# Mutating a helical minibinder against the peptidase domain of LktB

A helix-borne tyrosine marked the binding site on the peptidase C39 domain of LktB, the leukotoxin translocation ATP-binding protein of Mannheimia haemolytica. Beside it lay a largely hydrophobic face of strands, bordered by charged residues. A 66-residue minibinder was mutated against this site, with each variant built on the best design so far. All structures, and every gain, loss or lack of change, were estimated by computation rather than measured.

Target sequence: MEANHQRNDLGLVALTMLAQYHNISLNPEEIKHKFDLDGKGLSLTSWLLAAKSLALKAKHIKKEISRLHLVNLPALVWQDNGKHFLLVKVDTDNNRYLTYNLEQDAPQILSQDEFEACYQGQLILV

Starting binder: SGEEEIAELLSEGTPEEIAENRRILRFLRVVAEALGGGEETTAFLVSVLRRLNESARRRRKKKKNQ

Structure prediction before any mutation:
């Protein structure tokens, strides 16, 4: 069975969804061919170059949890281990976070403790 | 009931809450399309947003009843 590189590359999945959210269609195989240079998924630099090639205005930032309510969403939460997810809404009244789990293809409502346990402080804003 | 939930999200609350709900609903539609889902997938995703907003809905209902 040939690996489905899109299913193994959560960055590429996120790019596809975020591009579509901004009314930009992409061909995931073309993006992977051009930008996934070692076949192990898009690096941060390659992700940003891929977004630029699509005319998406993407910016990698570091942001502490207490300021996430100020951020334009949806945003890609970048994880050094490749287990990226999307942040969709910050519920400040109840300290909860609506996320989209790219690995499980499902939304999740995370508690403060759950979000703190996985959030590494990095976002890509689109 | 998905249409009814969407209508509430787009009409009830402060202007800022309604604008945020509109943005989130647009994103949830992208997700539903990516999953190959129809109205049931969309309705499920919308119900997640409504659960998150439940305390604001309860505060609005309390004010209305006063």
């Amino acid at each position: 069975m040939e690996a489905n590189h899109q299913r193994n590359d959560l960055g590429l999945v996120a790019l596809t969804m975020l591009a579509q959210y901004h009314n930009i269609s992409l061909n995931p195989e073309e993006i992977k061919h051009k930008f996934d240079l070692d076949g192990k998924g898009l690096s941060l630099t390659s992700w940003l170059l891929a977004a630029k090639s699509l005319a998406l205005k993407a910016k990698h930032i570091k942001k502490e949890i207490s300021r996430l309510h100020l951020v334009n969403l949806p945003a890609l939460v970048w994880q050094d281990n490749g287990k990226h997810f999307l942040l969709v809404k910050v519920d400040t009244d109840n300290n909860r976070y609506l996320t989209y789990n790219l690995e499980q293809d499902a939304p999740q409502i995370l508690s403060q403790d759950e979000f703190e346990a996985c959030y590494q402080g990095q976002l890509i804003l689109v | 009931s998905g249409e009814e939930e969407i209508a509430e999200l787009l009409s009830e609350g402060t202007p800022e809450e309604i604008a945020e709900n509109r943005r989130i609903l647009r994103f949830l539609r992208v997700v539903a399309e990516a999953l190959g889902g129809g109205e049931e997938t969309t309705a499920f995703l919308v119900s997640v947003l409504r659960r998150l907003n439940e305390s604001a809905r309860r505060r609005r209902k309390k004010k209305k009843n006063q």

In helix 2 of the starting binder, R26, F27 and V30 surrounded that tyrosine, target Y21. F27 also touched target P74, L86 and V88, while E20 formed a salt bridge with target K89. Helix 3 ran from target P107 across the strands to the loop bearing target D93 and N94. Below, residues belong to the binder unless assigned to the target.

## 1. L35R and F44I

Together, L35R and F44I were predicted to improve binding greatly. L35 had placed a nonpolar side chain against target D105; arginine kept the contact and added a salt bridge, a plausible source of the gain. F44 had rested on target P107, whereas I44 had no steady partner. Neither mutation was tested alone, and both were carried forward.

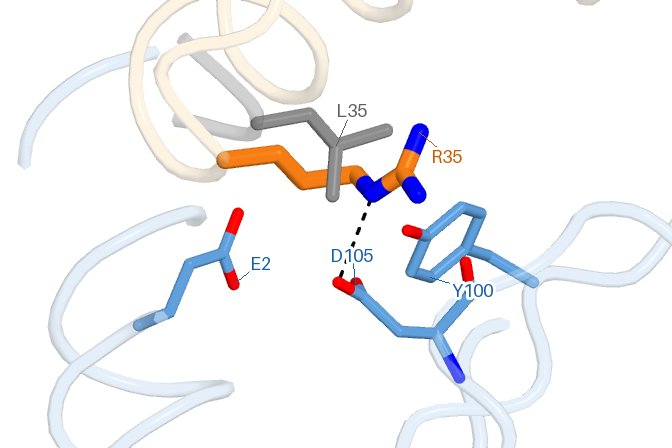
L35R with target E2, Y100 and D105; close-ups show the old side chain in gray, the new in orange and target residues in blue. Only one of the repeated predictions is pictured each time, with dashes for its possible hydrogen bonds; the text follows the consensus of the predictions, so the two can differ.

## 2. G37A and S55D

The variant carrying G37A and S55D was inferior by the score and was dropped. Loop position 37 stayed clear of the target. D55 exchanged serine's hydrogen bond to target N94 for a salt bridge with target R96, but sat near the like charge of target D91. Helix 3 also lost packing from L45 to target P107 and from V48 to target I109, which may have contributed.

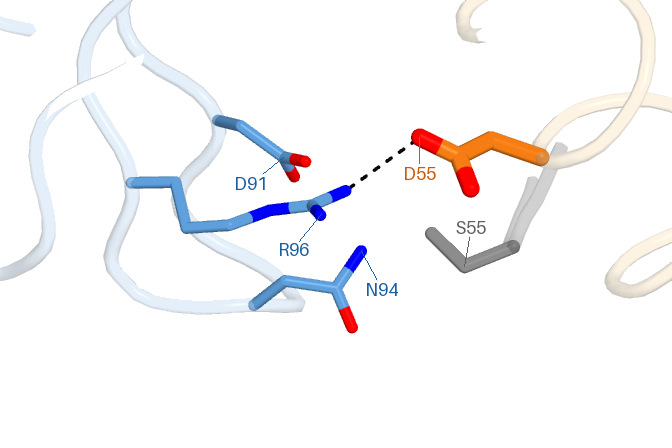
S55D with target D91, N94 and R96.

## 3. E8R, E40S and S55D

Combining E8R, E40S and S55D was predicted to be neutral, and none was kept. Positions 8 and 40 lay off the interface, and D55 held target N94 through a backbone hydrogen bond. R59 gained a hydrogen bond to target N94 while R35 lost its salt bridge, changes that may have cancelled.

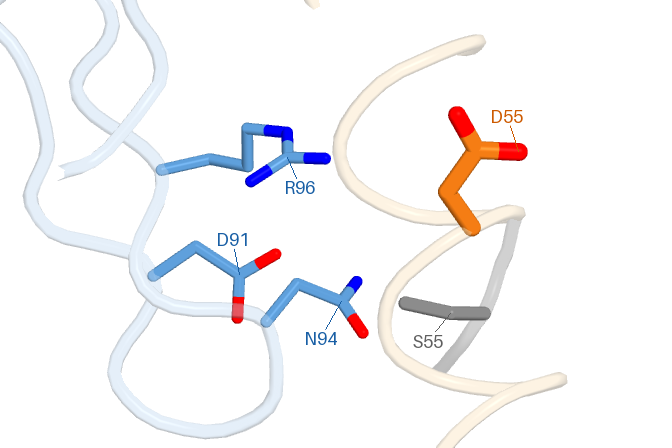
S55D beside target D91, N94 and R96.

## 4. F27L and S55N

With F27L and S55N, the design was expected to be a much weaker binder and was discarded. It could not be placed reliably on the target, so its contacts were unknown. The smaller leucine probably could not replace the aromatic ring among target Y21, P74, L86 and V88, although replacing S55, the partner of target N94, may also have mattered.

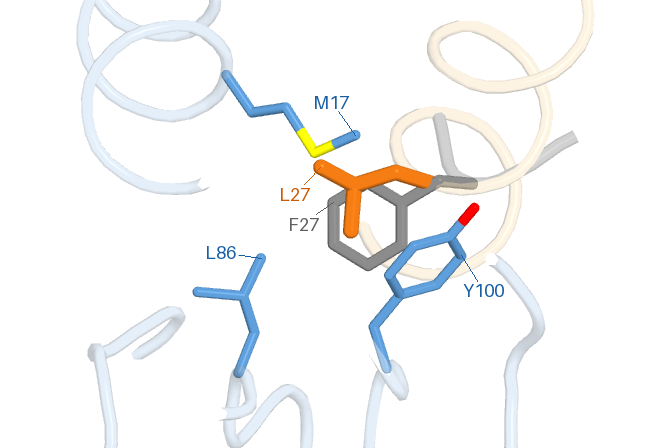
F27L with target M17, L86 and Y100, the old binder laid onto the new pose.

## 5. V30Y and V48S

The pair V30Y and V48S was predicted to impair binding and was not retained. V30 had touched target M17, Q20 and Y21, but the bulkier tyrosine met only the last. S48 stayed against target P107 while losing valine's contact with target I109. Both sites may suit compact nonpolar side chains, though their effects were not separated.

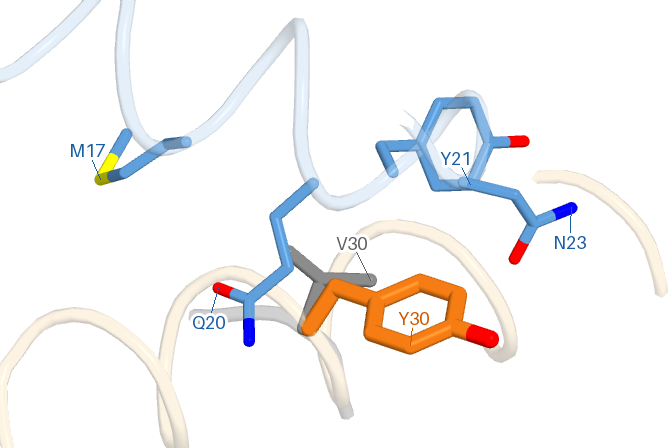
V30Y with target M17, Q20, Y21 and N23.

## 6. T41V, T42D and S55D

The combination of T41V, T42D and S55D was far superior by the score and became the best design so far. Positions 41 and 42 had no stable target contact before or after. D55 lay against target N94 with a backbone hydrogen bond and formed a salt bridge with target R96, close to target D91. Because S55D had already appeared in two variants without a gain, these contacts did not readily explain the result. An indirect effect of the other mutations on helix 3 was possible.

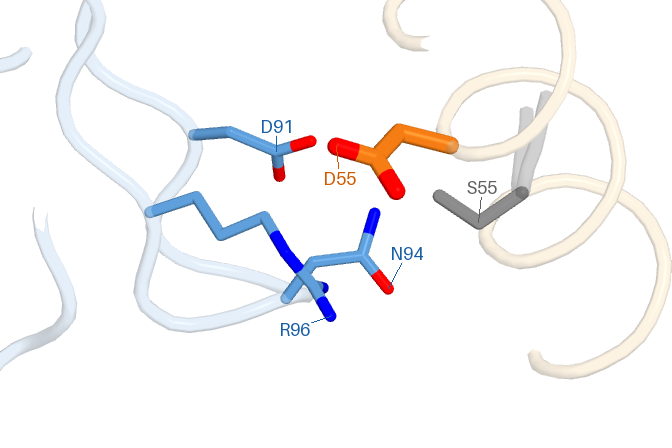
S55D near target D91, N94 and R96.

## 7. I24Y

On its own, I24Y was predicted to be strongly deleterious, so isoleucine stayed. I24 had fitted against target V88 and K89, whereas Y24 met target T16 and M17 with the binder in a different pose. The large ring probably could not be accommodated over the strand.

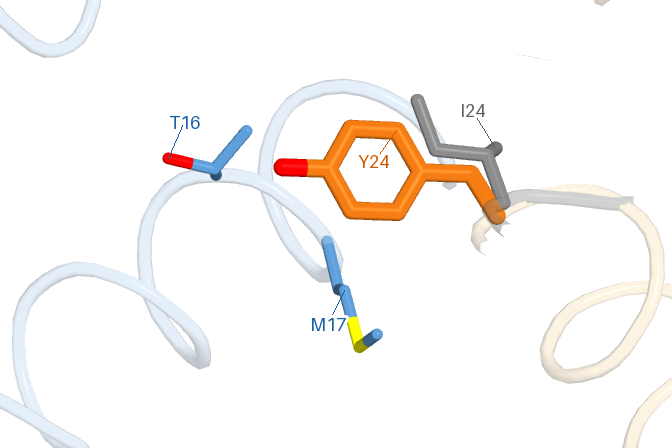
I24Y with target T16 and M17, the old binder laid onto the new pose.

## 8. R35E

The charge reversal R35E was expected to give a weaker binder and was rejected. By this stage R35 touched target V13 and M17 and paired with target D105, despite lying near target R7. Glutamate still contacted target M17 and D105, but put two carboxylates side by side. Trading attraction for repulsion was the likely cost.

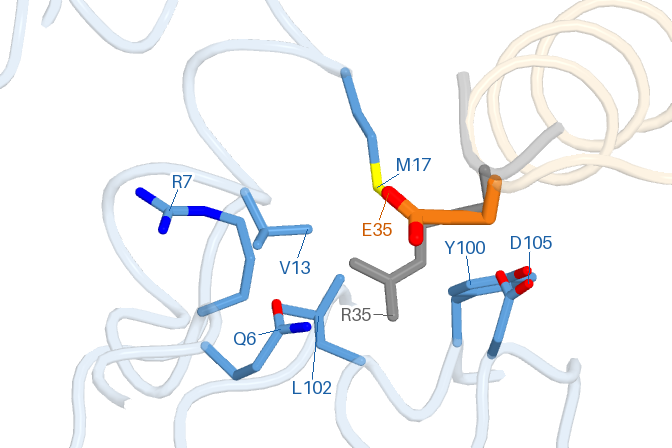
R35E with target residues including R7, V13, M17 and D105.

## 9. R35L and D55E

Introducing R35L with D55E was predicted to impair binding severely, and neither was adopted. L35 lay against target M17, Y100 and D105 but offered no charge. E55 kept the backbone hydrogen bond with target N94 and touched target R96 without forming a salt bridge. The loss of either ion pair, or both, could have been responsible.

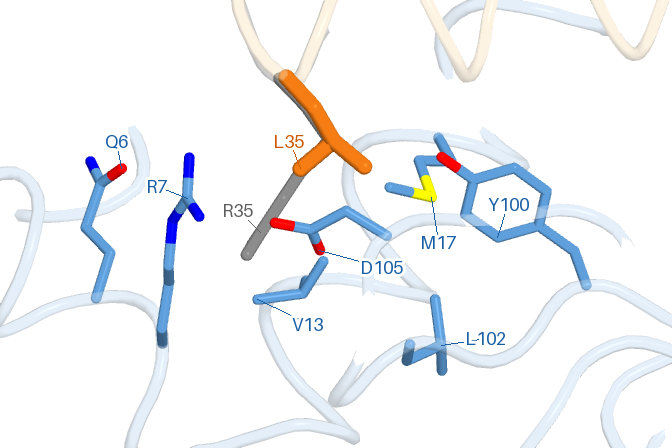
R35L with target residues including M17, Y100 and D105.

## 10. I24V and R59K

Two conservative mutations, I24V and R59K, gave a variant that was inferior by the score and was set aside. V24 retained target V88 and K89 and added target L98. K59 formed salt bridges with target D91 and D93, where arginine had bridged only the first. The cost may have arisen elsewhere: E20 lost its salt bridge to target K89, and F27 and L52 lost some packing.

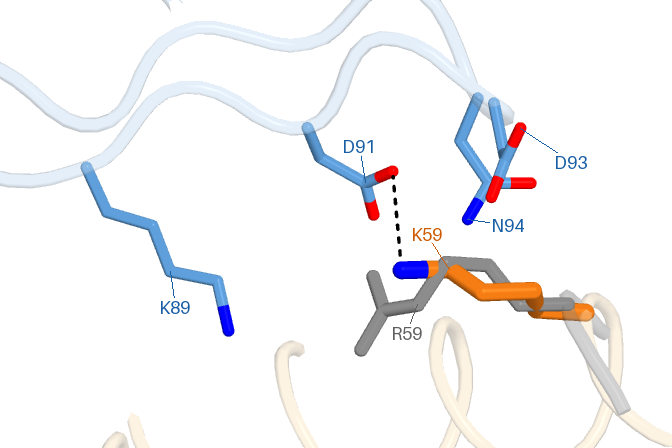
R59K with target K89, D91, D93 and N94.

## 11. K62N

K62N was predicted to leave binding essentially unchanged, and lysine remained. K62 had donated a hydrogen bond to the backbone of target D93, while the shorter asparagine made no lasting contact. This bond near the binder's end appeared dispensable.

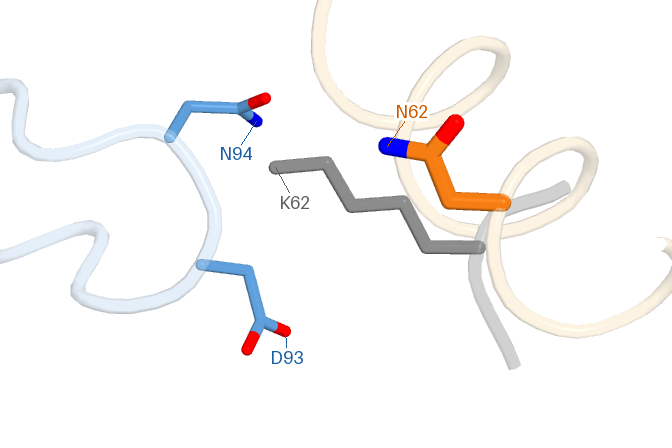
K62N with target D93 and N94.

## 12. E4A, G37A and E40S

The variant with E4A, G37A and E40S was comparable by the score and was not pursued. None of these positions engaged the target in either form. A few contacts lapsed elsewhere, including the salt bridge from D55 to target R96, without evident cost.

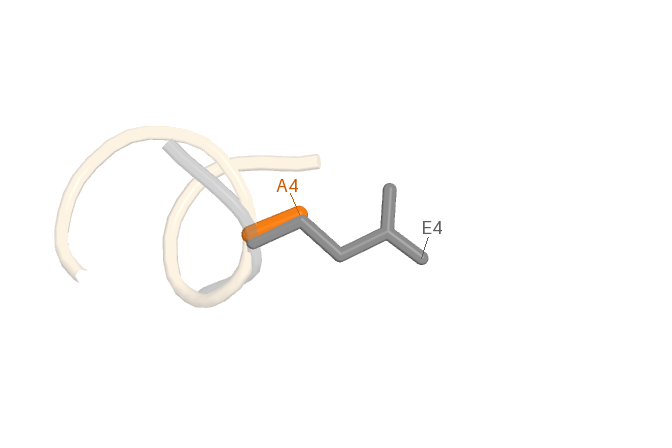
E4A, with no target residue close enough to be drawn.

## 13. I44V and D55A

Shortening two side chains through I44V and D55A was predicted to be neutral, leaving the best design so far in place. V44 met target P107 as isoleucine had. A55 preserved the backbone hydrogen bond with target N94 but removed both the attraction to target R96 and the repulsion from target D91, which may have offset each other.

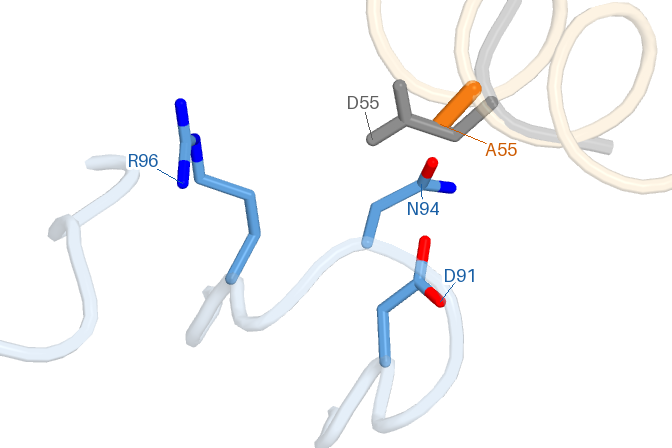
D55A with target D91, N94 and R96.

## 14. E20N, V31W and R58Y

E20N, V31W and R58Y were together predicted to be highly deleterious and were discarded. N20 only grazed target K89, losing the salt bridge. V31 had sat against target M17 and Y100; tryptophan left the methionine and extended to target D105 and P107. Y58 touched target N94 and removed a like charge near target R96. The lost ion pair or tryptophan's bulk may have outweighed the added contacts.

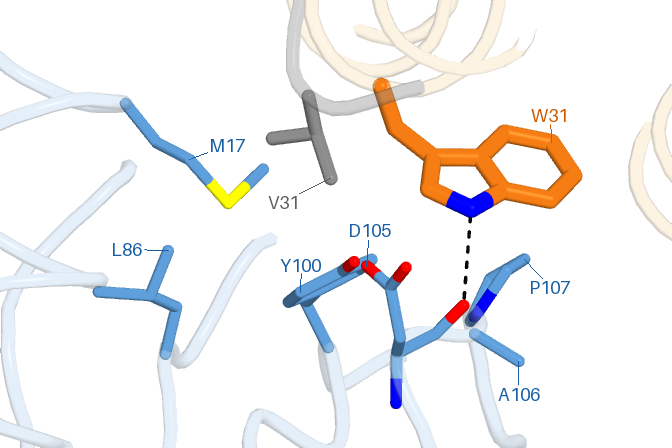
V31W with target residues including M17, Y100, D105 and P107.

## 15. A32L

The single mutation A32L was predicted to be beneficial and joined the best design so far. Alanine had made no consistent target contact, whereas leucine reached target Y100. The longer side chain probably helped by covering more of this aromatic ring while leaving the other contacts intact.

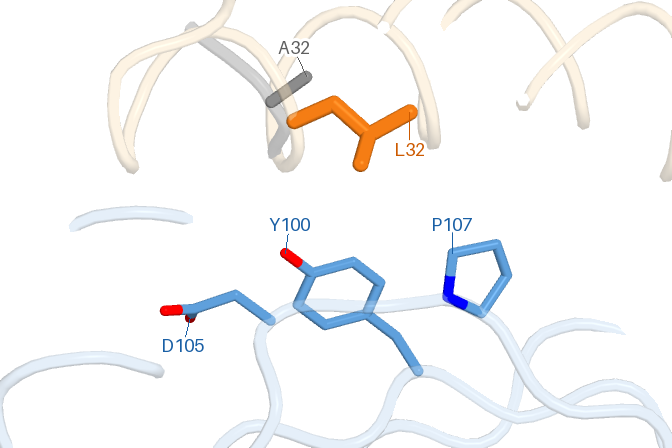
A32L with target Y100, D105 and P107.

## 16. D55S

The reversion D55S was expected to bind about equally well and was not adopted. Serine kept the backbone hydrogen bond with target N94 and gave up the salt bridge to target R96, again suggesting that this charge contributed little overall. R35 also exchanged its salt bridge with target D105 for a hydrogen bond to that residue's backbone.

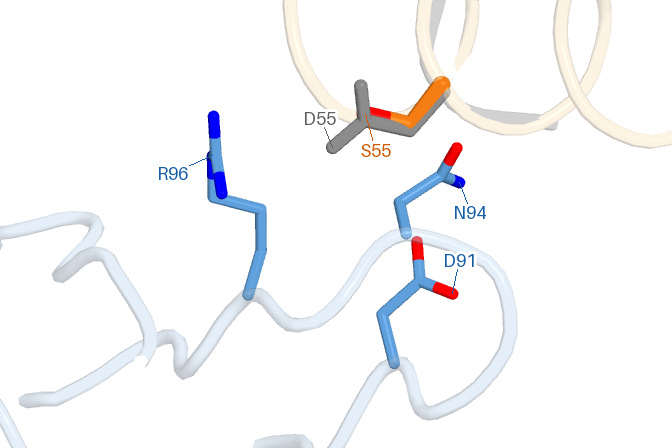
D55S with target D91, N94 and R96.

## 17. D55E

Lengthening the acid through D55E was predicted to be neutral, so aspartate stayed. Glutamate retained the backbone hydrogen bond with target N94 and rested on target R96 without a salt bridge. This tolerance pointed to R35L as the main liability in variant 9, although that variant lacked A32L.

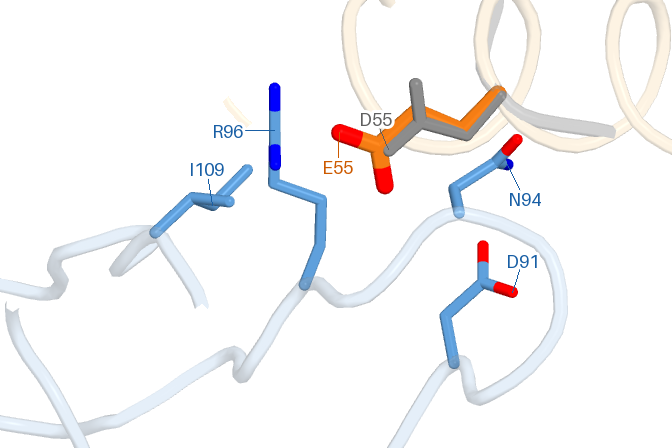
D55E with target D91, N94, R96 and I109.

## The best design and what the target favored

Variant 15 was the best overall and was expected to be a much stronger binder than the start, with a confidently modelled interface. It carried A32L, L35R, T41V, T42D, F44I and S55D.

Final binder: SGEEEIAELLSEGTPEEIAENRRILRFLRVVLEARGGGEEVDAILVSVLRRLNEDARRRRKKKKNQ

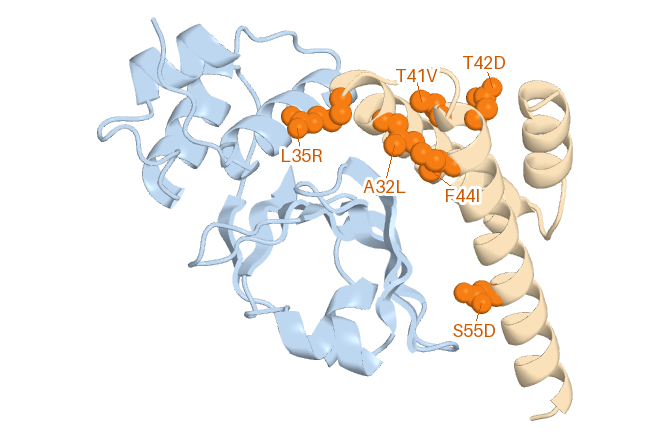
The final complex, with the target in pale blue, the binder in pale orange and side chains that differ from the start as orange spheres.

The predictions favored a closely fitted hydrophobic face on helix 2: isoleucine at 24 against target V88 and K89, phenylalanine at 27 among target L18, Y21, P74, L86 and V88, compact valines at 30 and 31, and leucine at 32 on target Y100. Complementary charges flanked this face, with glutamate at 20 facing target K89 and arginine at 35 facing target D105. Single mutations supported the choices at 24, 32 and 35; the others rested on combined changes.

On helix 3, the favored design placed aliphatic residues at 44, 48 and 52 over target P107 and L98, and arginine at 59 beside target D91 and D93. V41 and D42 accompanied a large predicted gain without touching the target. Position 55 tolerated aspartate, glutamate, serine or alanine, and position 62 accepted asparagine. The predictions argued against tyrosine at 24 and an acid at 35 and, less directly, against leucine at 27 or 35, large aromatics at 30 or 31, and serine at 48.